The target was an anti-sigma factor antagonist from an unclassified Streptomyces.

Target sequence: MAKKETKGTDQAVQAGLLSVVTTVDAGIRVVSPTGEIDQQTSEPLRQALDATAPPGPRVVADMSGVSFMDSTGINILIAAHRDLAEAGGWLRLAAPTGPVLHTIRLVGIDTVIDCHDTLRQALNT

Starting minibinder sequence: SPPTEEEKRRVMLLVFDFEQAVVAWNRAGGTSPAHREGILAAYRPVDGSVARLFSPADTRAVQDAFEAYKRDLNDHRLLRVFQVTARRVILQ

Co-folded model of the target and the binder:
Amino acid sequence: MAKKETKGTDQAVQAGLLSVVTTVDAGIRVVSPTGEIDQQTSEPLRQALDATAPPGPRVVADMSGVSFMDSTGINILIAAHRDLAEAGGWLRLAAPTGPVLHTIRLVGIDTVIDCHDTLRQALNT
Amino acid sequence: SPPTEEEKRRVMLLVFDFEQAVVAWNRAGGTSPAHREGILAAYRPVDGSVARLFSPADTRAVQDAFEAYKRDLNDHRLLRVFQVTARRVILQ
């Protein structure tokens, strides 16, 4: 039975959609969300960033497909940064754009989590 | 008269406070009187120090959504309207 992305309350009718693709590049987990990150959509992202997931705790979150992120998304990134560092790895953000980039800068996430303009830069640092 | 970075930060924090009140409401199953009061208390109308930053059309949109939200606290259009209008301020 396939898991439904809209499982939940009537509130899910008004929420955006999020899909998350995970690939591996030289032992680094590349997590690529596309869409909107909020309370209703965020569980696949939280799971993809889990510090115990294979191949290990070195993760780049490719933010280039994220059109919106609220405080739930911010909290997920902060928790993942902490958990991955504790596991001996790290979290880096790649290519946030538009309102997501402005949110990252205004909140100061870029002073805590390494942010790079491109996925390539995040992978090669 | 573009917003300053500090003004943008204040608008962002108002939205974040409201978002977290909605999360608490949803976590409680949408039936708790205490969480209802928390949501209503966390909404801060766009008056006071940041009100000038919102266009008249956006101010009307937020007010209309707030009135609808008072009639049905599970109608979360207010959250989305507030997020969208605040983003127009932040992206200036």
């Amino acid at each position: 039975m396939a898991k439904k992305e809209t499982k939940g309350t009537d509130q899910a009718v008004q929420a955006g959609l999020l899909s998350v693709v995970t690939t591996v590049d030289a032992g680094i987990r590349v997590v690529s969300p596309t869409g909107e990150i909020d309370q209703q959509t965020s569980e696949p992202l939280r799971q993809a960033l889990d510090a115990t997931a294979p191949p290990g705790p070195r993760v780049v979150a490719d933010m280039s497909g994220v059109s919106f992120m609220d405080s739930t998304g911010i909290n997920i990134l902060i928790a993942a940064h902490r958990d991955l560092a504790e596991a001996g790895g790290w979290l880096r953000l790649a290519a946030p754009t538009g309102p997501v980039l402005h949110t990252i800068r205004l909140v100061g996430i870029d002073t805590v989590i390494d942010c790079h303009d491109t996925l390539r830069q995040a992978l090669n640092t | 008269s573009p917003p300053t970075e500090e003004e943008k930060r204040r608008v962002m924090l108002l939205v974040f406070d409201f978002e977290q009140a909605v999360v608490a409401w949803n976590r409680a199953g949408g039936t708790s009187p205490a969480h209802r009061e928390g949501i209503l208390a966390a909404y801060r109308p766009v008056d006071g120090s940041v009100a000038r930053l919102f266009s008249p059309a956006d101010t009307r949109a937020v007010q209309d959504a707030f009135e609808a939200y008072k009639r049905d606290l599970n109608d979360h259009r207010l959250l989305r309207v507030f997020q969208v209008t605040a983003r127009r301020v932040i992206l200036q």

Nothing was measured in the laboratory: every structure and every effect on binding was a computational prediction.

## Variant 1: Asn26Thr and Arg77Thr

Together, the binder mutations Asn26Thr and Arg77Thr were predicted to weaken binding. Asn26, in helix 1, had hydrogen-bonded to target Gln39, whereas Arg77, in helix 4, had no consistent partner on the target. The variant could not be placed reliably, and neither mutation could be blamed alone. The starting design remained the parent sequence.

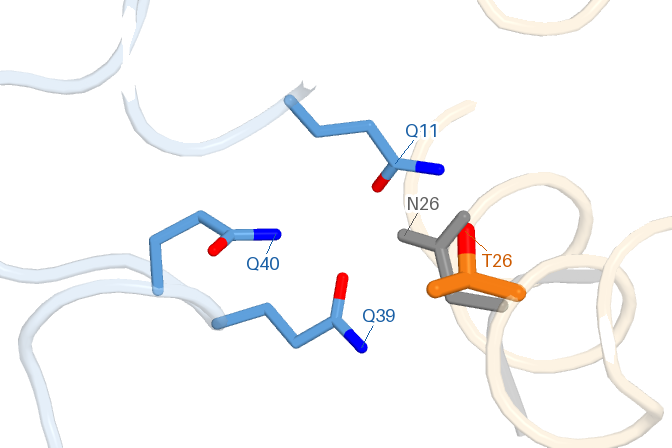
Asn26Thr overlaid on the parent pose, with the old side chain gray, the new one orange, and target Gln11, Gln39 and Gln40 blue. Here and below, any dashes link polar atoms that lie close in one sampled model; the text goes by what most predictions agree on, which may be fewer bonds.

## Variant 2: Val23Leu

Val23Leu was predicted to impair binding severely and was discarded. Val23, in helix 1, had rested against target Gln39, but leucine gave no dependable complex. Its different branching may have fitted poorly there.

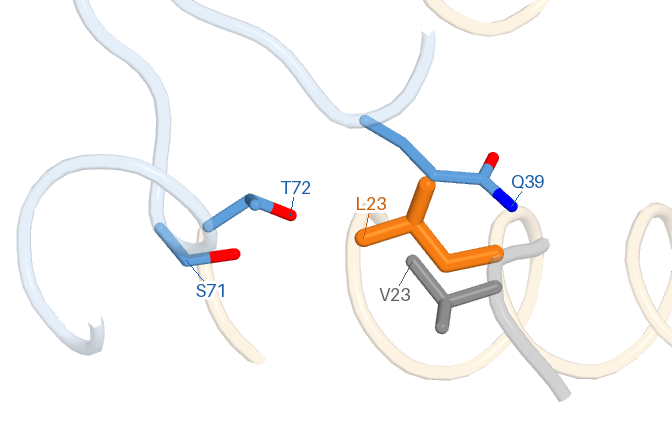
Val23Leu overlaid on the parent pose, with target Gln39, Ser71 and Thr72.

## Variant 3: Glu19Leu and Asn26Tyr

The predicted effect of Glu19Leu with Asn26Tyr was negative, so neither was kept. Glu19, in helix 1, had hydrogen-bonded to the backbone and side chain of target Ser71, despite lying against the like-charged target Asp70. Leucine cannot form those bonds, and tyrosine may have disturbed the link to target Gln39. Either could explain why the binder's placement became uncertain.

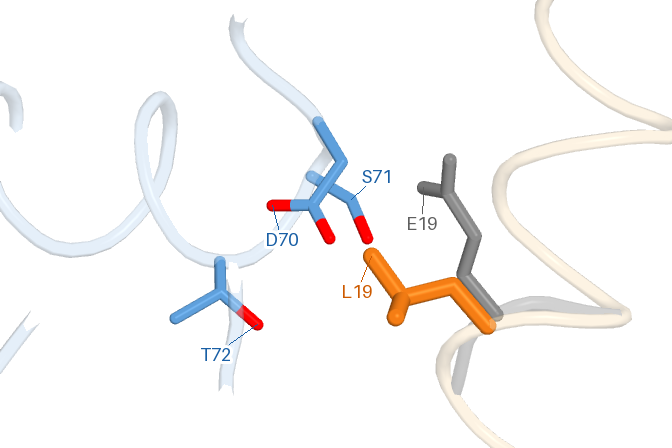
Glu19Leu overlaid on the parent pose, with target Asp70, Ser71 and Thr72.

## Variant 4: Arg80Glu

Arg80Glu, in helix 4, was predicted to be highly deleterious and was dropped. Arg80 had formed a salt bridge with target Glu36. Reversing the charge probably turned attraction into repulsion, and no clear binding mode remained.

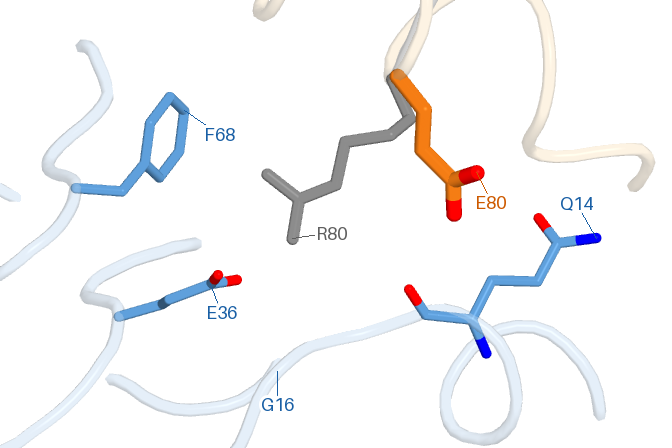
Arg80Glu overlaid on the parent pose, with target Gln14, Gly16, Glu36 and Phe68.

## Variant 5: Arg87His

Arg87His was predicted to improve binding and entered the parent sequence. In helix 4, arginine had touched target Phe68 and Pro99, while histidine retained only Phe68. A compact ring may have suited this aromatic neighbor better than a long, flexible cation.

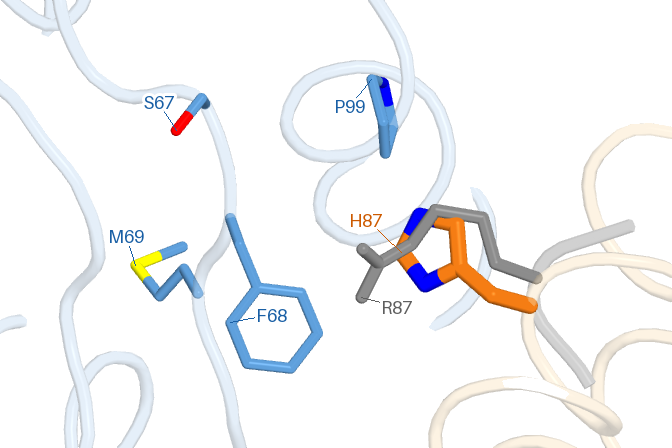
Arg87His with target Ser67, Phe68, Met69 and Pro99.

## Variant 6: Arg9Asn

Arg9Asn had a strongly negative predicted effect and was not retained. From helix 1, Arg9 had donated a hydrogen bond to the backbone of target Leu106. Asparagine was perhaps too short to reach, although the modelled complex was too uncertain to show this.

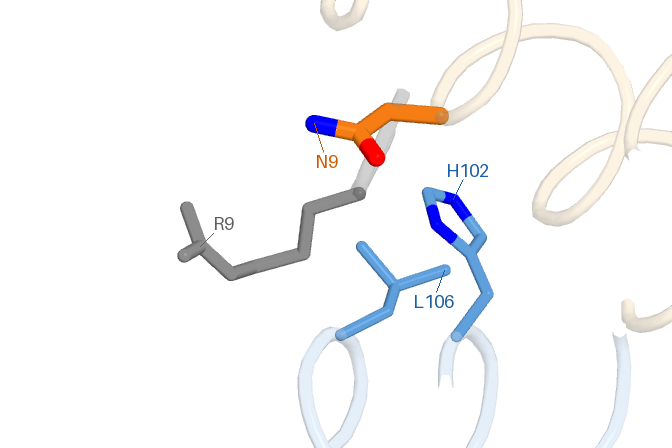
Arg9Asn with target His102 and Leu106.

## Variant 7: Met12Glu

Met12Glu was predicted to weaken binding greatly, leaving the parent sequence unchanged. Met12, in helix 1, had lain against target Thr103, near the nonpolar target residues Leu106 and Val107. The variant found no settled position, plausibly because burying a carboxylate there was costly.

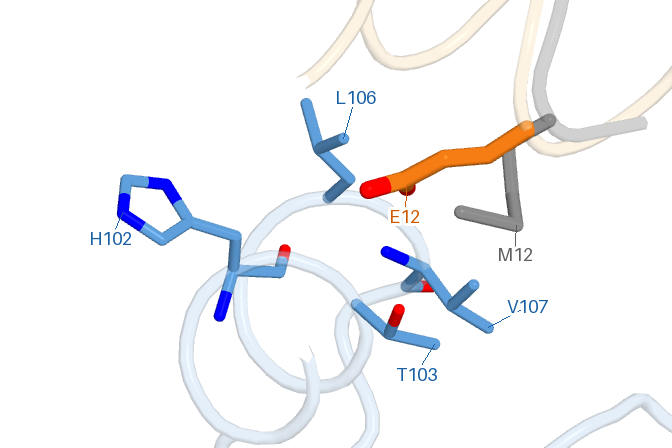
Met12Glu overlaid on the parent pose, with target His102, Thr103, Leu106 and Val107.

## Variant 8: Glu19Lys

Glu19Lys was predicted to impair binding sharply and was set aside. Lysine might seem a natural partner for target Asp70, but its side chain cannot accept hydrogen bonds from target Ser71. No reliable complex emerged, suggesting that those bonds mattered more than relief of the repulsion.

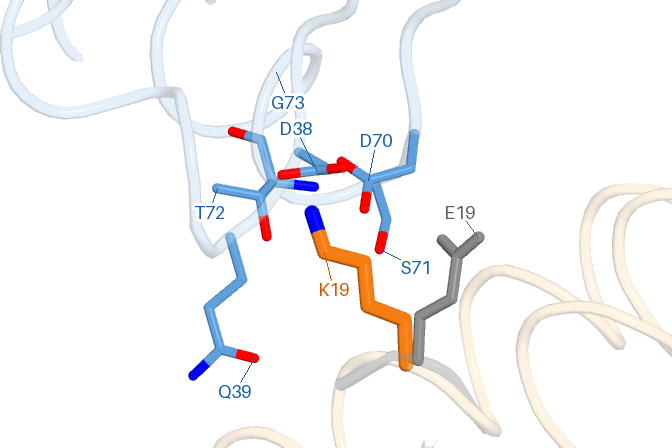
Glu19Lys overlaid on the parent pose, with target Asp38, Gln39, Asp70, Ser71, Thr72 and Gly73.

## Variant 9: Met12Tyr

Met12Tyr was predicted to be strongly deleterious, so methionine stayed. With tyrosine replacing the side chain beside target Thr103, the binder could not be positioned with confidence. A rigid, hydroxyl-bearing ring may have been unable to follow the surface as flexible methionine did.

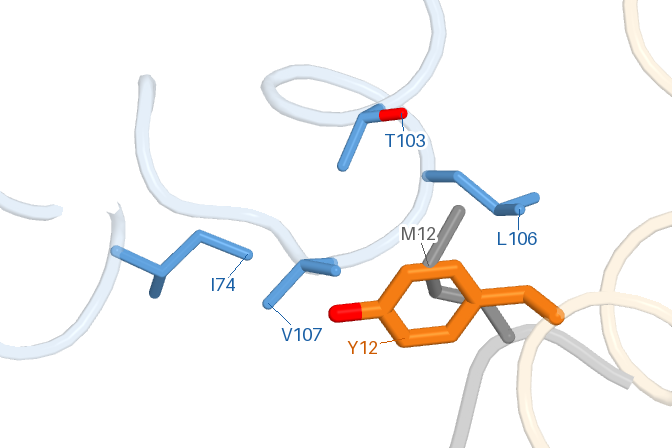
Met12Tyr with target Ile74, Thr103, Leu106 and Val107.

## Variant 10: Asn26Ser and Arg71Ala

Asn26Ser and Arg71Ala together were predicted to strengthen binding greatly, and both joined the parent sequence. Ser26 only grazed target Gln39, giving up asparagine's hydrogen bond. Binder position 71, in helix 3, had no persistent target contact before or after.

Elsewhere, binder His76 now met target Gln40, and binder Arg80 and Val84 settled against target Phe68, while binder Met12 left target Thr103. Closer seating of helix 4 may explain the gain, but neither mutation was tested alone.

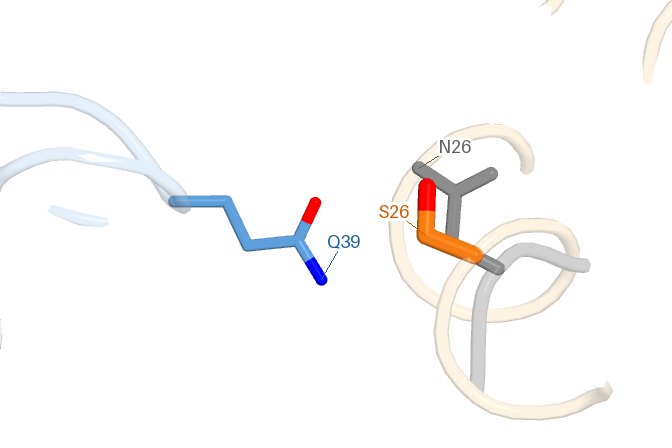
Asn26Ser with target Gln39.

## Variant 11: Glu19Lys and Arg80Ile

For Glu19Lys with Arg80Ile, the predicted effect was strongly negative, and the pair was discarded. In the new parent sequence, Arg80 formed salt bridges with target Glu36 and Asp38 and leaned on target Phe68. Isoleucine removed that charge, while lysine again removed the acceptor for target Ser71. Both losses may have contributed to the poorly defined complex.

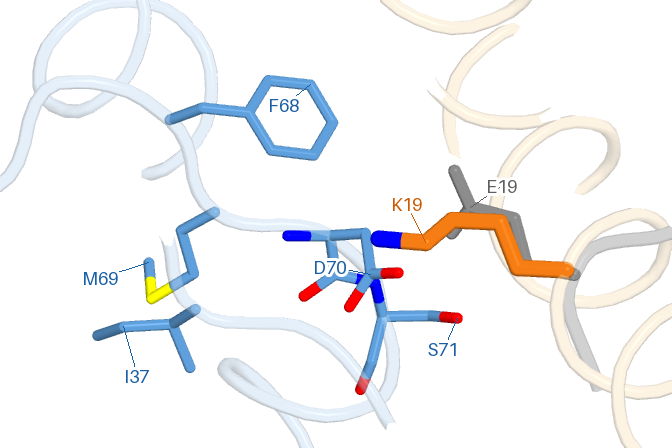
Glu19Lys overlaid on the parent pose, with target Ile37, Phe68, Met69, Asp70 and Ser71.

## Variant 12: Val23Tyr and His76Arg

Val23Tyr with His76Arg was predicted to be neutral and was not adopted. Tyr23 still touched target Gln39 and also reached target Asp70, forming a hydrogen bond. Arg76 kept the contact with target Gln40 and added a hydrogen bond to it. The new bonds may merely have repaid the cost of displacing water, or the mutations may have offset each other. Tolerance of tyrosine here also suggested that size alone did not explain the Val23Leu result.

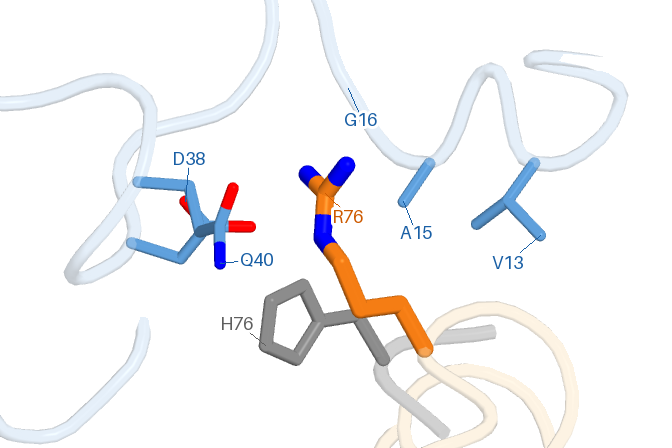
His76Arg with target Val13, Ala15, Gly16, Asp38 and Gln40.

## Variant 13: Arg9Tyr

Arg9Tyr was predicted to impair binding heavily and was rejected. By this stage Arg9 lay along target Leu106 and Val107, whereas tyrosine yielded no trustworthy arrangement. Taken with Arg9Asn, this suggested a need for arginine's reach, flexibility or charge.

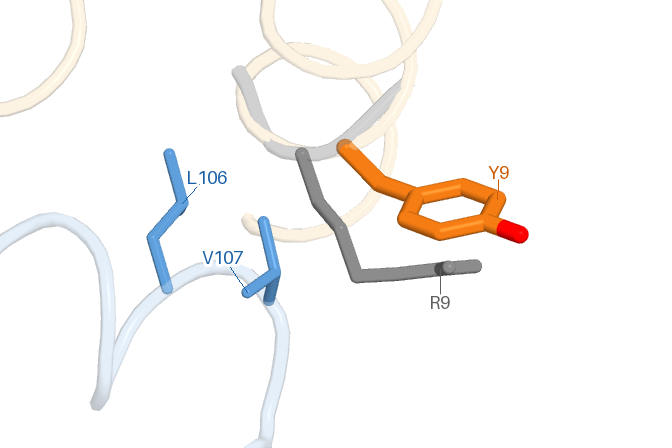
Arg9Tyr overlaid on the parent pose, with target Leu106 and Val107.

## Variant 14: Phe16Leu

The predicted effect of Phe16Leu, in helix 1, was neutral, and the parent sequence kept phenylalanine. Leucine preserved contacts with target Ser71 and Ile74 but lost target Val107, while binder Gln20 gained packing against target Ser71. A smaller hydrophobic side chain apparently sufficed.

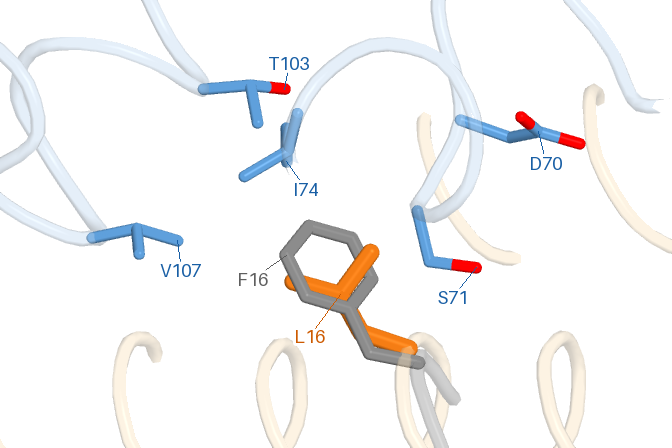
Phe16Leu with target Asp70, Ser71, Ile74, Thr103 and Val107.

## Variant 15: Glu19Asn and Arg80Gln

Combining Glu19Asn and Arg80Gln was predicted to weaken binding drastically, and neither was carried forward. The binding geometry became uncertain even though both residues stayed polar. Glutamine could not replace the salt bridges to target Glu36 and Asp38, and asparagine may have fallen short of target Ser71. Their separate effects were unresolved.

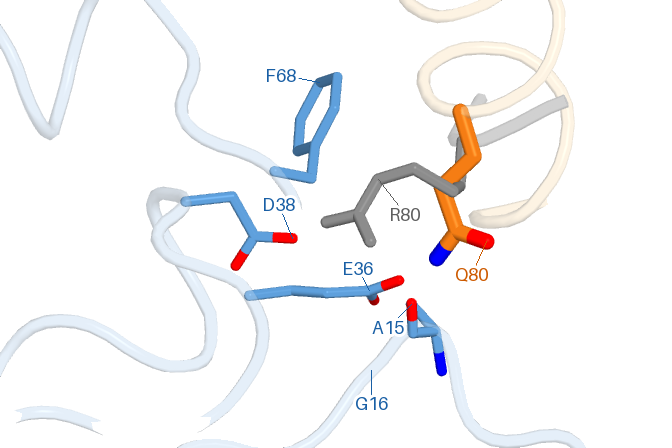
Arg80Gln overlaid on the parent pose, with target Ala15, Gly16, Glu36, Asp38 and Phe68.

## Variant 16: Ser26Asp

Ser26Asp was predicted to be severely deleterious, so serine remained. Aspartate restored a hydrogen bond to target Gln39, but other contacts shifted. Binder His76 lost target Gln40, binder Arg9 lost target Leu106, binder Met12 traded target Val107 for Thr103, and binder Ile90 gained target Leu106. The local bond or the added charge may have favored a poorer overall seating.

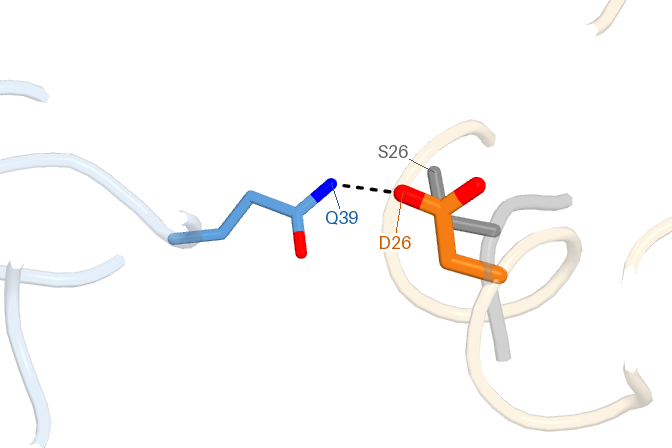
Ser26Asp with target Gln39.

## The resulting design

Variant 10 was the best design, carrying Asn26Ser, Arg71Ala and Arg87His. Its interface was modelled with confidence, and it was predicted to bind far better than the starting design.

Final sequence: SPPTEEEKRRVMLLVFDFEQAVVAWSRAGGTSPAHREGILAAYRPVDGSVARLFSPADTRAVQDAFEAYKADLNDHRLLRVFQVTAHRVILQ

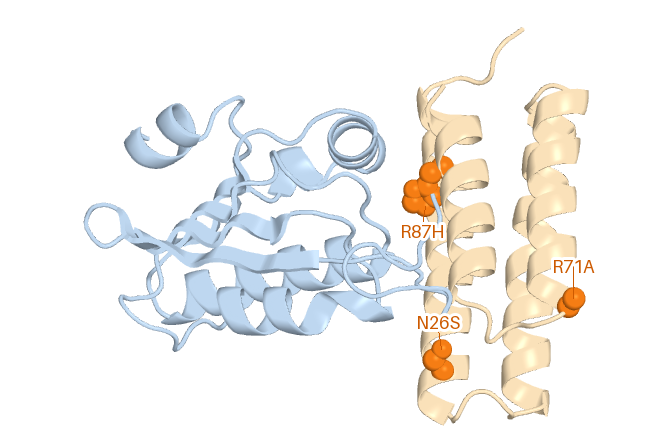
The whole final complex, with the target pale blue, the binder pale orange, and side chains that differ from the start as orange spheres.

On binder helix 1, the predictions favored long, flexible Arg9 and Met12 against target Leu106 and Val107, phenylalanine or leucine at position 16 against target Ile74, and Glu19 to hydrogen-bond with target Ser71. Near target Gln39 they favored Val23 and a small, uncharged serine at position 26, although serine's advantage over asparagine was seen only alongside Arg71Ala.

On binder helix 4, they favored positively charged Arg80 for target Glu36 and Asp38, with Gln83, Val84 and the compact His87 gathered around target Phe68, and His76 beside target Gln40.

The predictions argued against asparagine or tyrosine at binder position 9, glutamate or tyrosine at 12, leucine at 23 and aspartate at 26. They also disfavored every variant that replaced Glu19 or Arg80, and an added hydrogen bond did not by itself ensure stronger predicted binding.